# Reading an Antibody Interface, Side Chain by Side Chain

Picture a tryptophan in a loop, with a pair of prolines just beyond it and then a glutamate-rich helix. This is our site on a DUF2249 domain-containing protein from Pseudomonadota, and our binder is an antibody Fv. All structures and effects here are predicted by a model, so real binding may differ.

Here is the target: MTERIIDARWLAPPEPMELTLAALEVLEPGGRLRLLIHREPHMLFSILEEWGYAYLTHANDDGSYDILIWHQGHPAPGSDQTLP

And our starting antibody: VH: QVQLVQSGAEVKKPGSSVKVSCKASGGTFSRLLIHWVRQAPGQGLEYLGYIVMNYNVKNYNEKFKGRVTITADKSTSTAYMELSSLRSEDTAVYYCARPVTDSSLKTSIYWGQGTMVTVSS VL: DVVMTQSPLSLPVTLGQPASISCRSSQSLLNIIGPNLLYWFQQRPGQSPRRLIYKASNRDSGVPDRFSGSGSGTDFTLKISRVEAEDVGVYYCMQASEEINTFGQGTKLEIK

Predicted structure:
């Protein structure tokens, strides 16, 4: 199982969302996408929920966010751990 | 070469609507993100909203929500901005702009030529 | 909304002299640490806007090195080390840290 990483930190909205949606189009059913972003992407979250994706959000010490995304109905990645 | 070509100038009466087109041409069509901005005569720039054409994802400046509608035709790489219930203060040049971000995360911005919309009684 | 305030609004400058334009945001353009999503645009008379500076301090392609941007958080500055005749126009700062961008009022640069 492979985790893909998108580093979209410091790209102006809505570019981080655009890149994420493009990556999700080709995400395999058991795959995971990790998004690194400089702000909490509330609009993206609404779209993820509507389109059938689950996600976990971690706020980093530097004020950026680490967001893990996968297909809804699959087991949460690392279910006994929280994102750092 | 990337180009954005907008529709021609319009003269409108208060209370009517206007629809401005912005056709992207040239370059590769990997991404079609279009921003809309306006500028009243002698005034500064004002942001209206955007559309991500591939996913029909759009958002608007709260000031214009309810009066502005942004749409697109992906097959012709054309975005549209429609402003309804026109008022004299909507008299402005309307611009579209397209950011293109390369693999090194450097963004270039291309602008349309502008469309003058005049709202007069 | 994030309000961007520019000063001065009018800037007459002698050819060859430096120019400085200030832009202040109503809230920090950072969460804690990181590059500011603050942009500077130039609009020459009769033309569409052109980006000069991105992420507060990075010059865009083809922008002369006499233009420089600086600042962080809420206070930003655009400097032109030696003003040339082609620099006449209106300069705007713009924030892109929020979903909806906002511009400053503009600073009109003129040769006196």
């Amino acid at each position: 199982m492979t985790e893909r990483i998108i580093d979209a930190r410091w790209l102006a909205p809505p570019e981080p969302m655009e890149l994420t949606l493009a990556a999700l189009e080709v995400l395999e059913p058991g795959g995971r996408l990790r998004l690194l972003i400089h702000r909490e992407p509330h609009m993206l979250f609404s779209i993820l929920e509507e389109w059938g994706y689950a996600y976990l959000t971690h706020a980093n010490d530097d004020g950026s966010y680490d967001i893990l995304i996968w297909h809804q109905g699959h087991p949460a990645p690392g279910s006994d751990q929280t994102l750092p | 070469q990337v180009q954005l070509v907008q529709s021609g100038a319009e003269v409108k009466k208060p209370g009517s609507s206007v629809k401005v087109s912005c056709k992207a041409s040239g370059g590769t069509f990997s991404r079609l993100l279009i921003h809309w901005v306006r500028q009243a005569p002698g005034q500064g720039l004002e942001y209206l909203g955007y559309i991500v054409m591939n996913y029909n994802v759009k958002n608007y400046n709260e000031k214009f929500k309810g009066r502005v509608t942004i749409t697109a035709d992906k097959s012709t790489s054309t975005a549209y901005m429609e402003l309804s219930s026109l008022r004299s203060e909507d008299t402005a040049v309307y611009y579209c702009a397209r950011p293109v971000t390369d693999s090194s995360l450097k963004t270039s911005i291309y602008w349309g030529q502008g469309t003058m919309v005049t709202v007069s009684s | 909304d994030v309000v961007m305030t520019q000063s001065p609004l009018s800037l007459p400058v002698t050819l060859g002299q430096p120019a400085s334009i200030s832009c202040r945001s109503s809230q920090s353009l950072l969460n804690i640490i990181g590059p500011n999503l603050l942009y500077w645009f130039q609009q020459r008379p009769g033309q569409s806007p052109r980006r000069l500076i991105y992420k507060a301090s990075n010059r865009d392609s083809g922008v002369p090195d006499r233009f420089s941007g600086s600042g962080s958080g809420t206070d930003f500055t655009l400097k032109i080390s030696r003003v040339e005749a082609e620099d006449v126009g209106v300069y705007y700062c713009m924030q892109a840290s929020e979903e909806i961008n906002t511009f400053g009022q503009g600073t009109k640069l003129e040769i006196k």

Antibody residues carry HC for heavy chain or LC for light chain, numbered sequentially along each. Unprefixed residues, like that tryptophan, W10, are the target's. Each step mutates the best design so far, which we call the parent.

## 1. HC R31S and LC P35V

We begin with HC R31S and LC P35V, and the predicted effect is negative. In the parent, the CDR-H1 arginine forms salt bridges with E15 and E18, while the CDR-L1 proline rests against W10. The variant cannot be placed reliably. Lost charge pairing is plausible, but either mutation could be responsible.

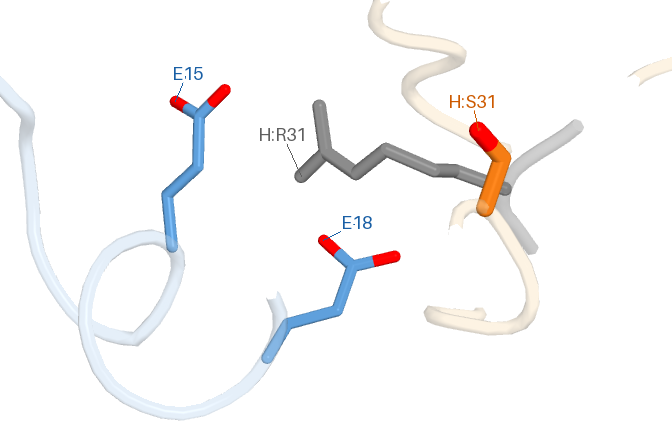
HC R31S near E15 and E18, with the old side chain gray, the new one orange and target residues blue. Dashes in these pictures mark polar contacts in a single prediction; some don't hold up in repeat predictions, and the text doesn't count them.

## 2. LC E99D

LC E99D, in CDR-L3, leaves the prediction about level. The glutamate only grazes P13, P14, M17, R39 and M43, and the shorter aspartate grazes all but M17. Salt bridges from HC R31 to E18 and LC E98 to R39 disappear at little apparent cost. We keep the parent.

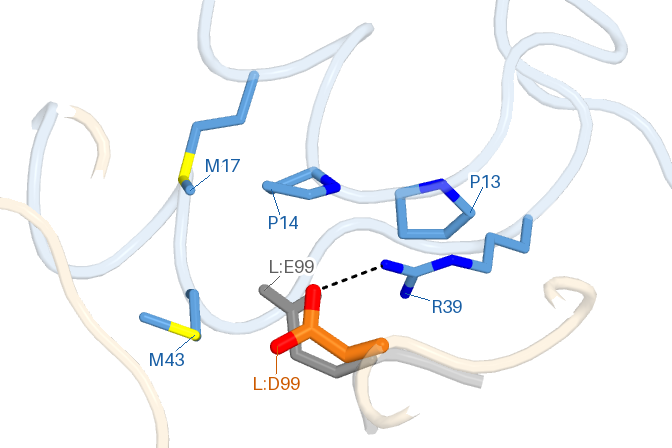
LC E99D with P13, P14, M17, R39 and M43.

## 3. LC G34I

With LC G34I, we see no real change in silico. The CDR-L1 glycine brushes W10, whereas isoleucine leans on H38. Meanwhile LC L37 leaves W10 and LC S97 loses its backbone hydrogen bond to R39, perhaps cancelling the gain. The glycine stays.

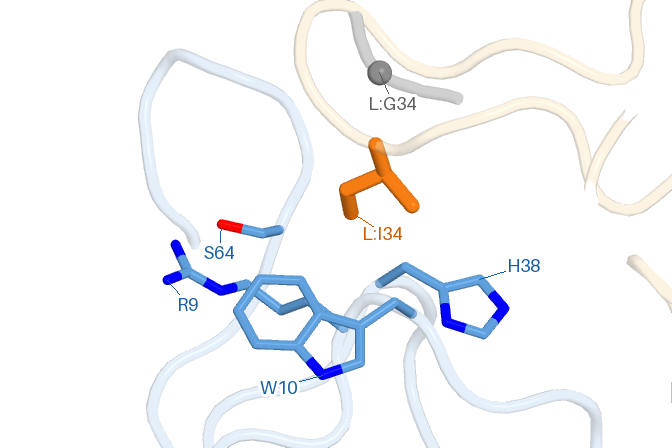
LC G34I among R9, W10, H38 and S64.

## 4. HC V52I

HC V52I outperforms the parent in silico. This CDR-H2 valine lies against E18, and isoleucine, one carbon larger, reaches P14 too. LC L37 also gains contact with L11. Fuller packing seems to outweigh losing the HC T101 hydrogen bond to E15 and the LC E98 salt bridge to R39. This becomes our parent.

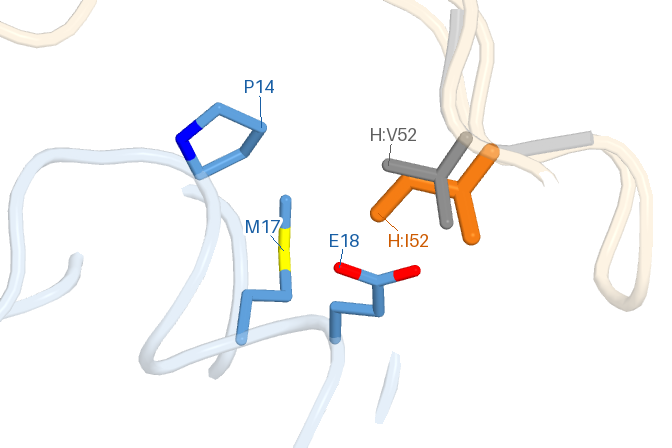
HC V52I beside P14, M17 and E18.

## 5. LC E99M

The LC E99M variant is expected to be a weaker binder. Glutamate skims P13, P14, M17 and M43, but methionine finds no lasting partner. Elsewhere, packing on E18 and W10 grows while contacts with E25, M43 and L11 drop away. Since aspartate is tolerated, this position may prefer an acid.

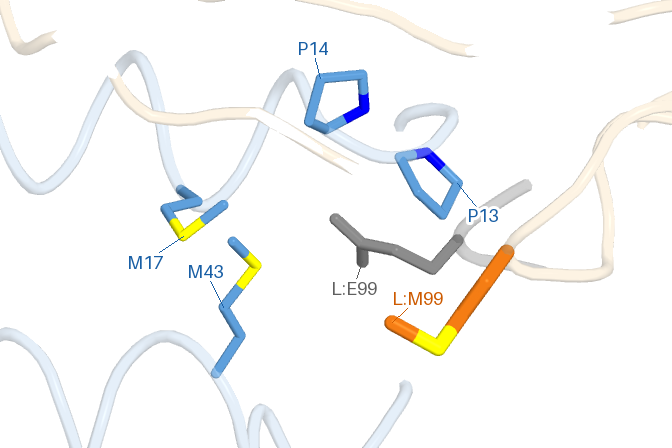
LC E99M with P13, P14, M17 and M43.

## 6. LC P35E

Next comes LC P35E, which underperforms in silico. Proline sits against the W10 ring, and glutamate hardly reaches it. LC I33 picks up W10 and LC E99 picks up P13, but apparently neither makes up for that rigid, nonpolar contact.

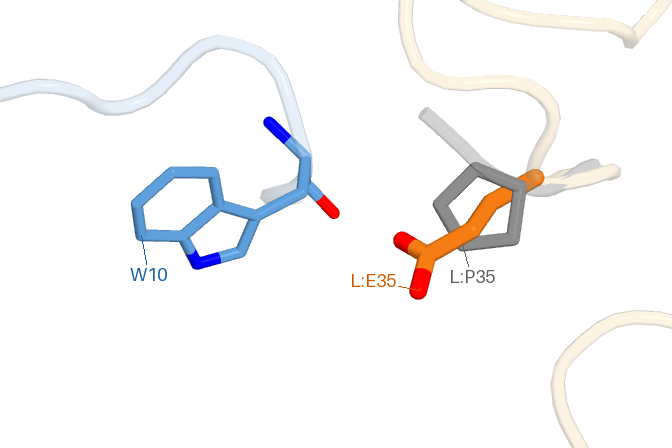
LC P35E next to W10.

## 7. HC Y50V and LC L37N

Combine HC Y50V with LC L37N, and the predicted effect is strongly negative. The parent's CDR-H2 tyrosine covers P14 and M17, and its CDR-L1 leucine meets L11 and H38. No dependable binding arrangement emerges for the variant. Both mutations remove nonpolar surface, so we cannot divide the blame.

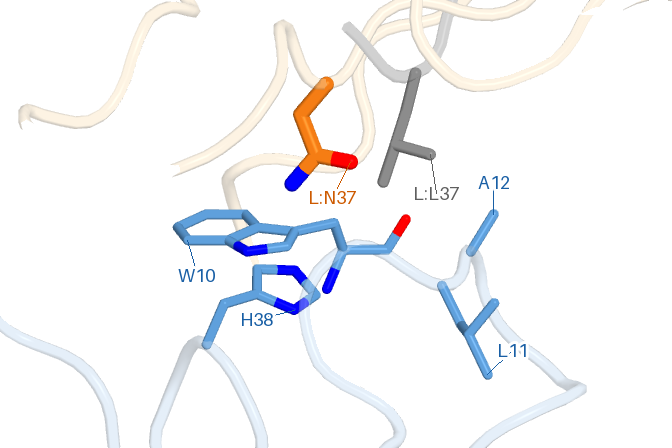
LC L37N with W10, L11, A12 and H38.

## 8. LC L37Y

LC L37Y is expected to bind about as well as the parent. Tyrosine keeps H38, trades L11 for A12, and hydrogen-bonds to H38 and the R9 backbone. The HC L32 backbone also bonds to E18. These bonds may only repay the cost of taking polar groups out of water, and we leave the mutation behind.

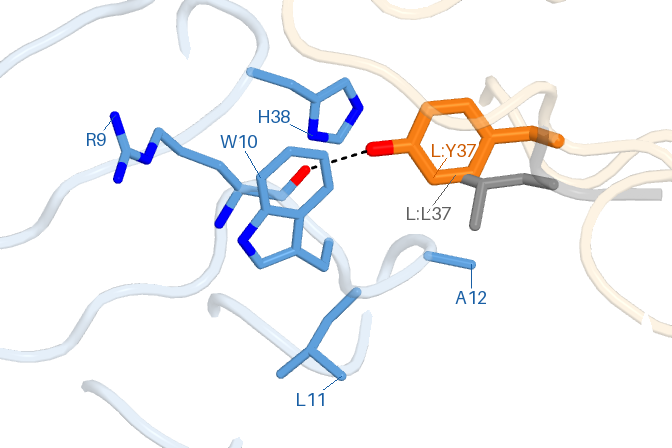
LC L37Y amid R9, W10, L11, A12 and H38.

## 9. LC I32Y and LC E98W

Together, LC I32Y and LC E98W have a roughly neutral predicted effect. In CDR-L1, tyrosine retains D62 and S64 and exchanges G63 for R9. In CDR-L3, tryptophan lies against R39, where glutamate only brushed P13. Hydrogen bonds appear elsewhere too, so the contacts don't explain the flat result. The parent stands.

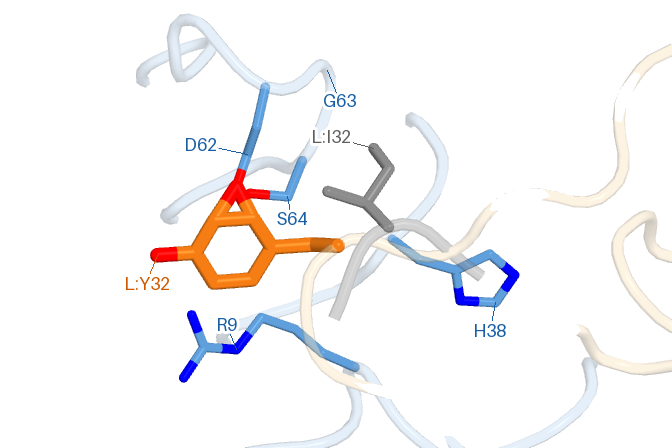
LC I32Y with R9, H38, D62, G63 and S64.

## 10. HC I52N

HC I52N is expected to be a much weaker binder. Isoleucine spans P14 and E18, and with asparagine the antibody has no convincing placement. Asparagine is similar in size but polar. Taken with valine, it suggests a position that needs hydrophobic bulk.

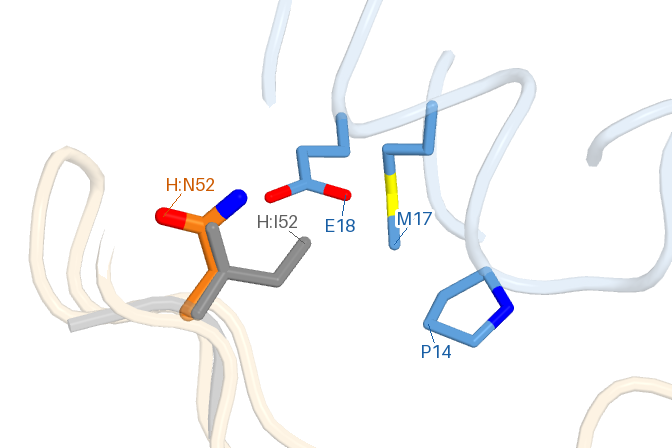
HC I52N overlaid on the parent's pose, with P14, M17 and E18.

## 11. HC R31F and HC Y50L

The pair HC R31F and HC Y50L underperforms badly in silico. We give up the positive charge facing E15 and E18 and the aromatic ring over P14 and M17, and the modelled complex becomes uncertain. Either loss could matter.

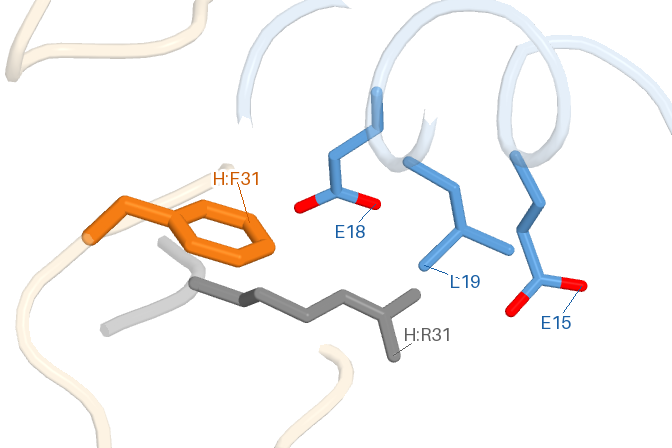
HC R31F overlaid on the parent's pose, with E15, E18 and L19.

## 12. HC L32T

HC L32T makes little predicted difference. Leucine and threonine both sit at the edge of contact with E18, so this CDR-H1 side chain probably contributes little. LC L37 slips off L11, and we stay with the parent.

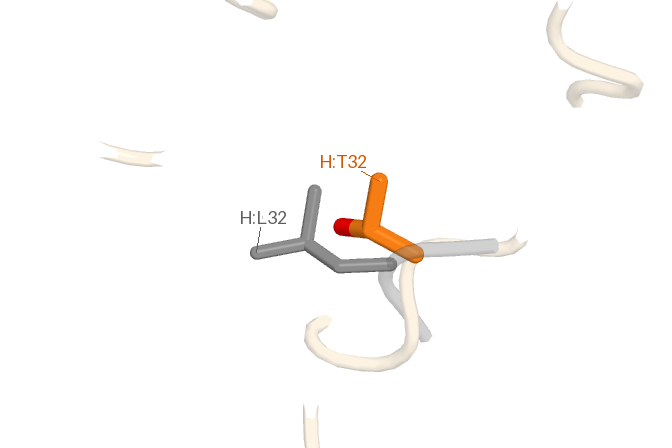
A close view of HC L32T.

## 13. HC Y55W

For HC Y55W, the predicted effect is positive. The CDR-H2 tyrosine nestles against L21, A22, E25 and W51 and hydrogen-bonds to E25. Tryptophan preserves all of that and adds E18, probably because its larger ring covers more helix while still donating a hydrogen bond. HC L33 also gains E18, and LC N31 bonds to the H38 backbone. We carry it forward.

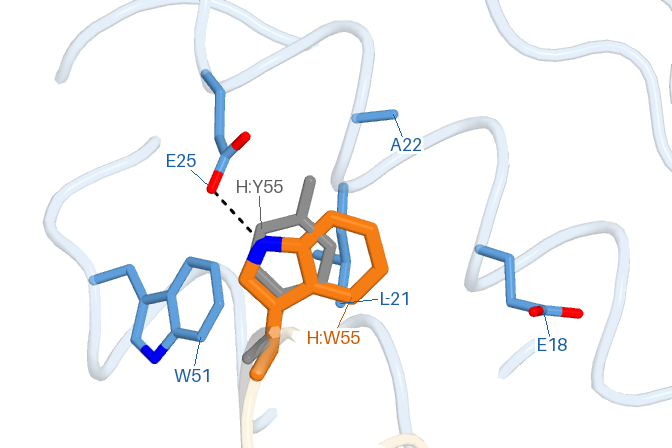
HC Y55W with E18, L21, A22, E25 and W51.

## 14. HC P99T and LC L37F

With HC P99T and LC L37F, the design is expected to be a stronger binder. In this parent, LC L37 contacts W10, A12 and H38, and phenylalanine adds L11. The CDR-H3 proline has no steady partner and threonine merely grazes E15, but HC T101 and HC L105 now meet L11, and HC T107 hydrogen-bonds to E15. Removing proline may let that loop settle, though we cannot credit either mutation alone. Both join the parent.

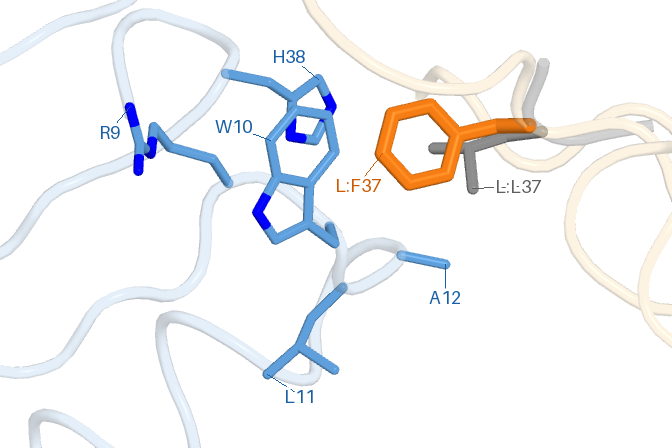
LC L37F amid R9, W10, L11, A12 and H38.

## 15. HC T101Y

HC T101Y underperforms by a wide margin in silico. Threonine touches both L11 and L19. Tyrosine keeps only L11, and HC L105 loses its own hold on L11. The ring is probably too bulky for this part of CDR-H3.

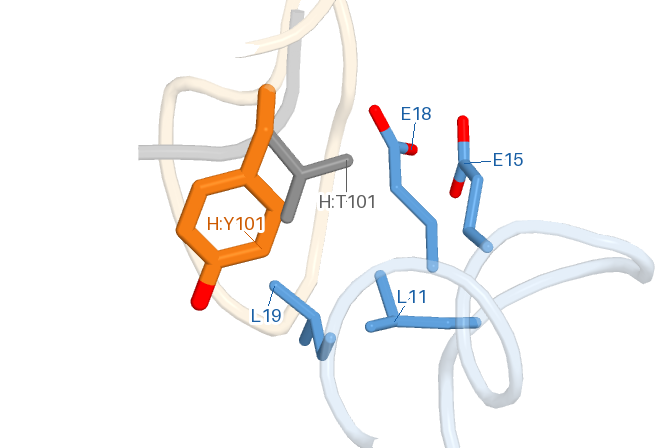
HC T101Y near L11, E15, E18 and L19.

## 16. HC H35Y and LC N31T

HC H35Y with LC N31T has a sharply negative predicted effect. Faint contacts become closer packing, with the CDR-H1 tyrosine on P14 and the CDR-L1 threonine on H38. LC I32 gains G63, while HC T101 loses L11. These shifts don't readily explain so large a drop, and neither mutation is kept.

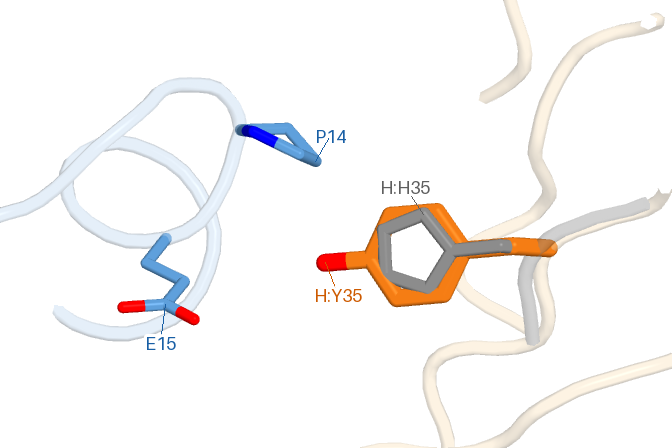
HC H35Y beside P14 and E15.

## What this target wants

Our best design comes from step 14. It carries HC V52I, HC Y55W, HC P99T and LC L37F, far outperforms the start in silico, and has a confidently predicted interface.

Here is its sequence: VH: QVQLVQSGAEVKKPGSSVKVSCKASGGTFSRLLIHWVRQAPGQGLEYLGYIIMNWNVKNYNEKFKGRVTITADKSTSTAYMELSSLRSEDTAVYYCARTVTDSSLKTSIYWGQGTMVTVSS VL: DVVMTQSPLSLPVTLGQPASISCRSSQSLLNIIGPNFLYWFQQRPGQSPRRLIYKASNRDSGVPDRFSGSGSGTDFTLKISRVEAEDVGVYYCMQASEEINTFGQGTKLEIK

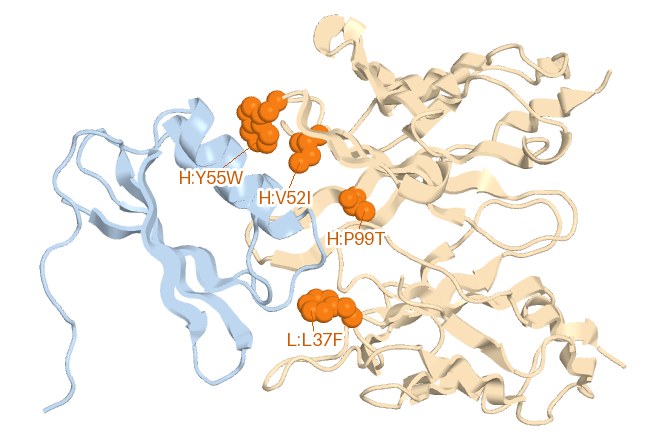
The whole final complex, with the target pale blue, the binder pale orange and side chains that differ from the start as orange spheres.

Along the target's helix, the predictions favor generous hydrophobic coverage. The clearest cases are HC I52 against E18 and HC W55 across L21, A22 and W51, with its hydrogen bond to E25. They also favor keeping aromatic HC Y50 on P14 and positive HC R31 by E18, although those positions change only in paired mutations.

Around the tryptophan loop, they favor nonpolar rings, with LC P35 on W10 and LC F37 across W10, L11, A12 and H38, the latter tested only alongside HC T99. Compact HC T101 appears to suit L11 and L19, and an acid suits LC position 99.

The predictions argue against asparagine at HC position 52, a bulky ring at HC position 101, glutamate at LC position 35 and methionine at LC position 99. Extra contacts alone, even hydrogen bonds, do not guarantee stronger predicted binding.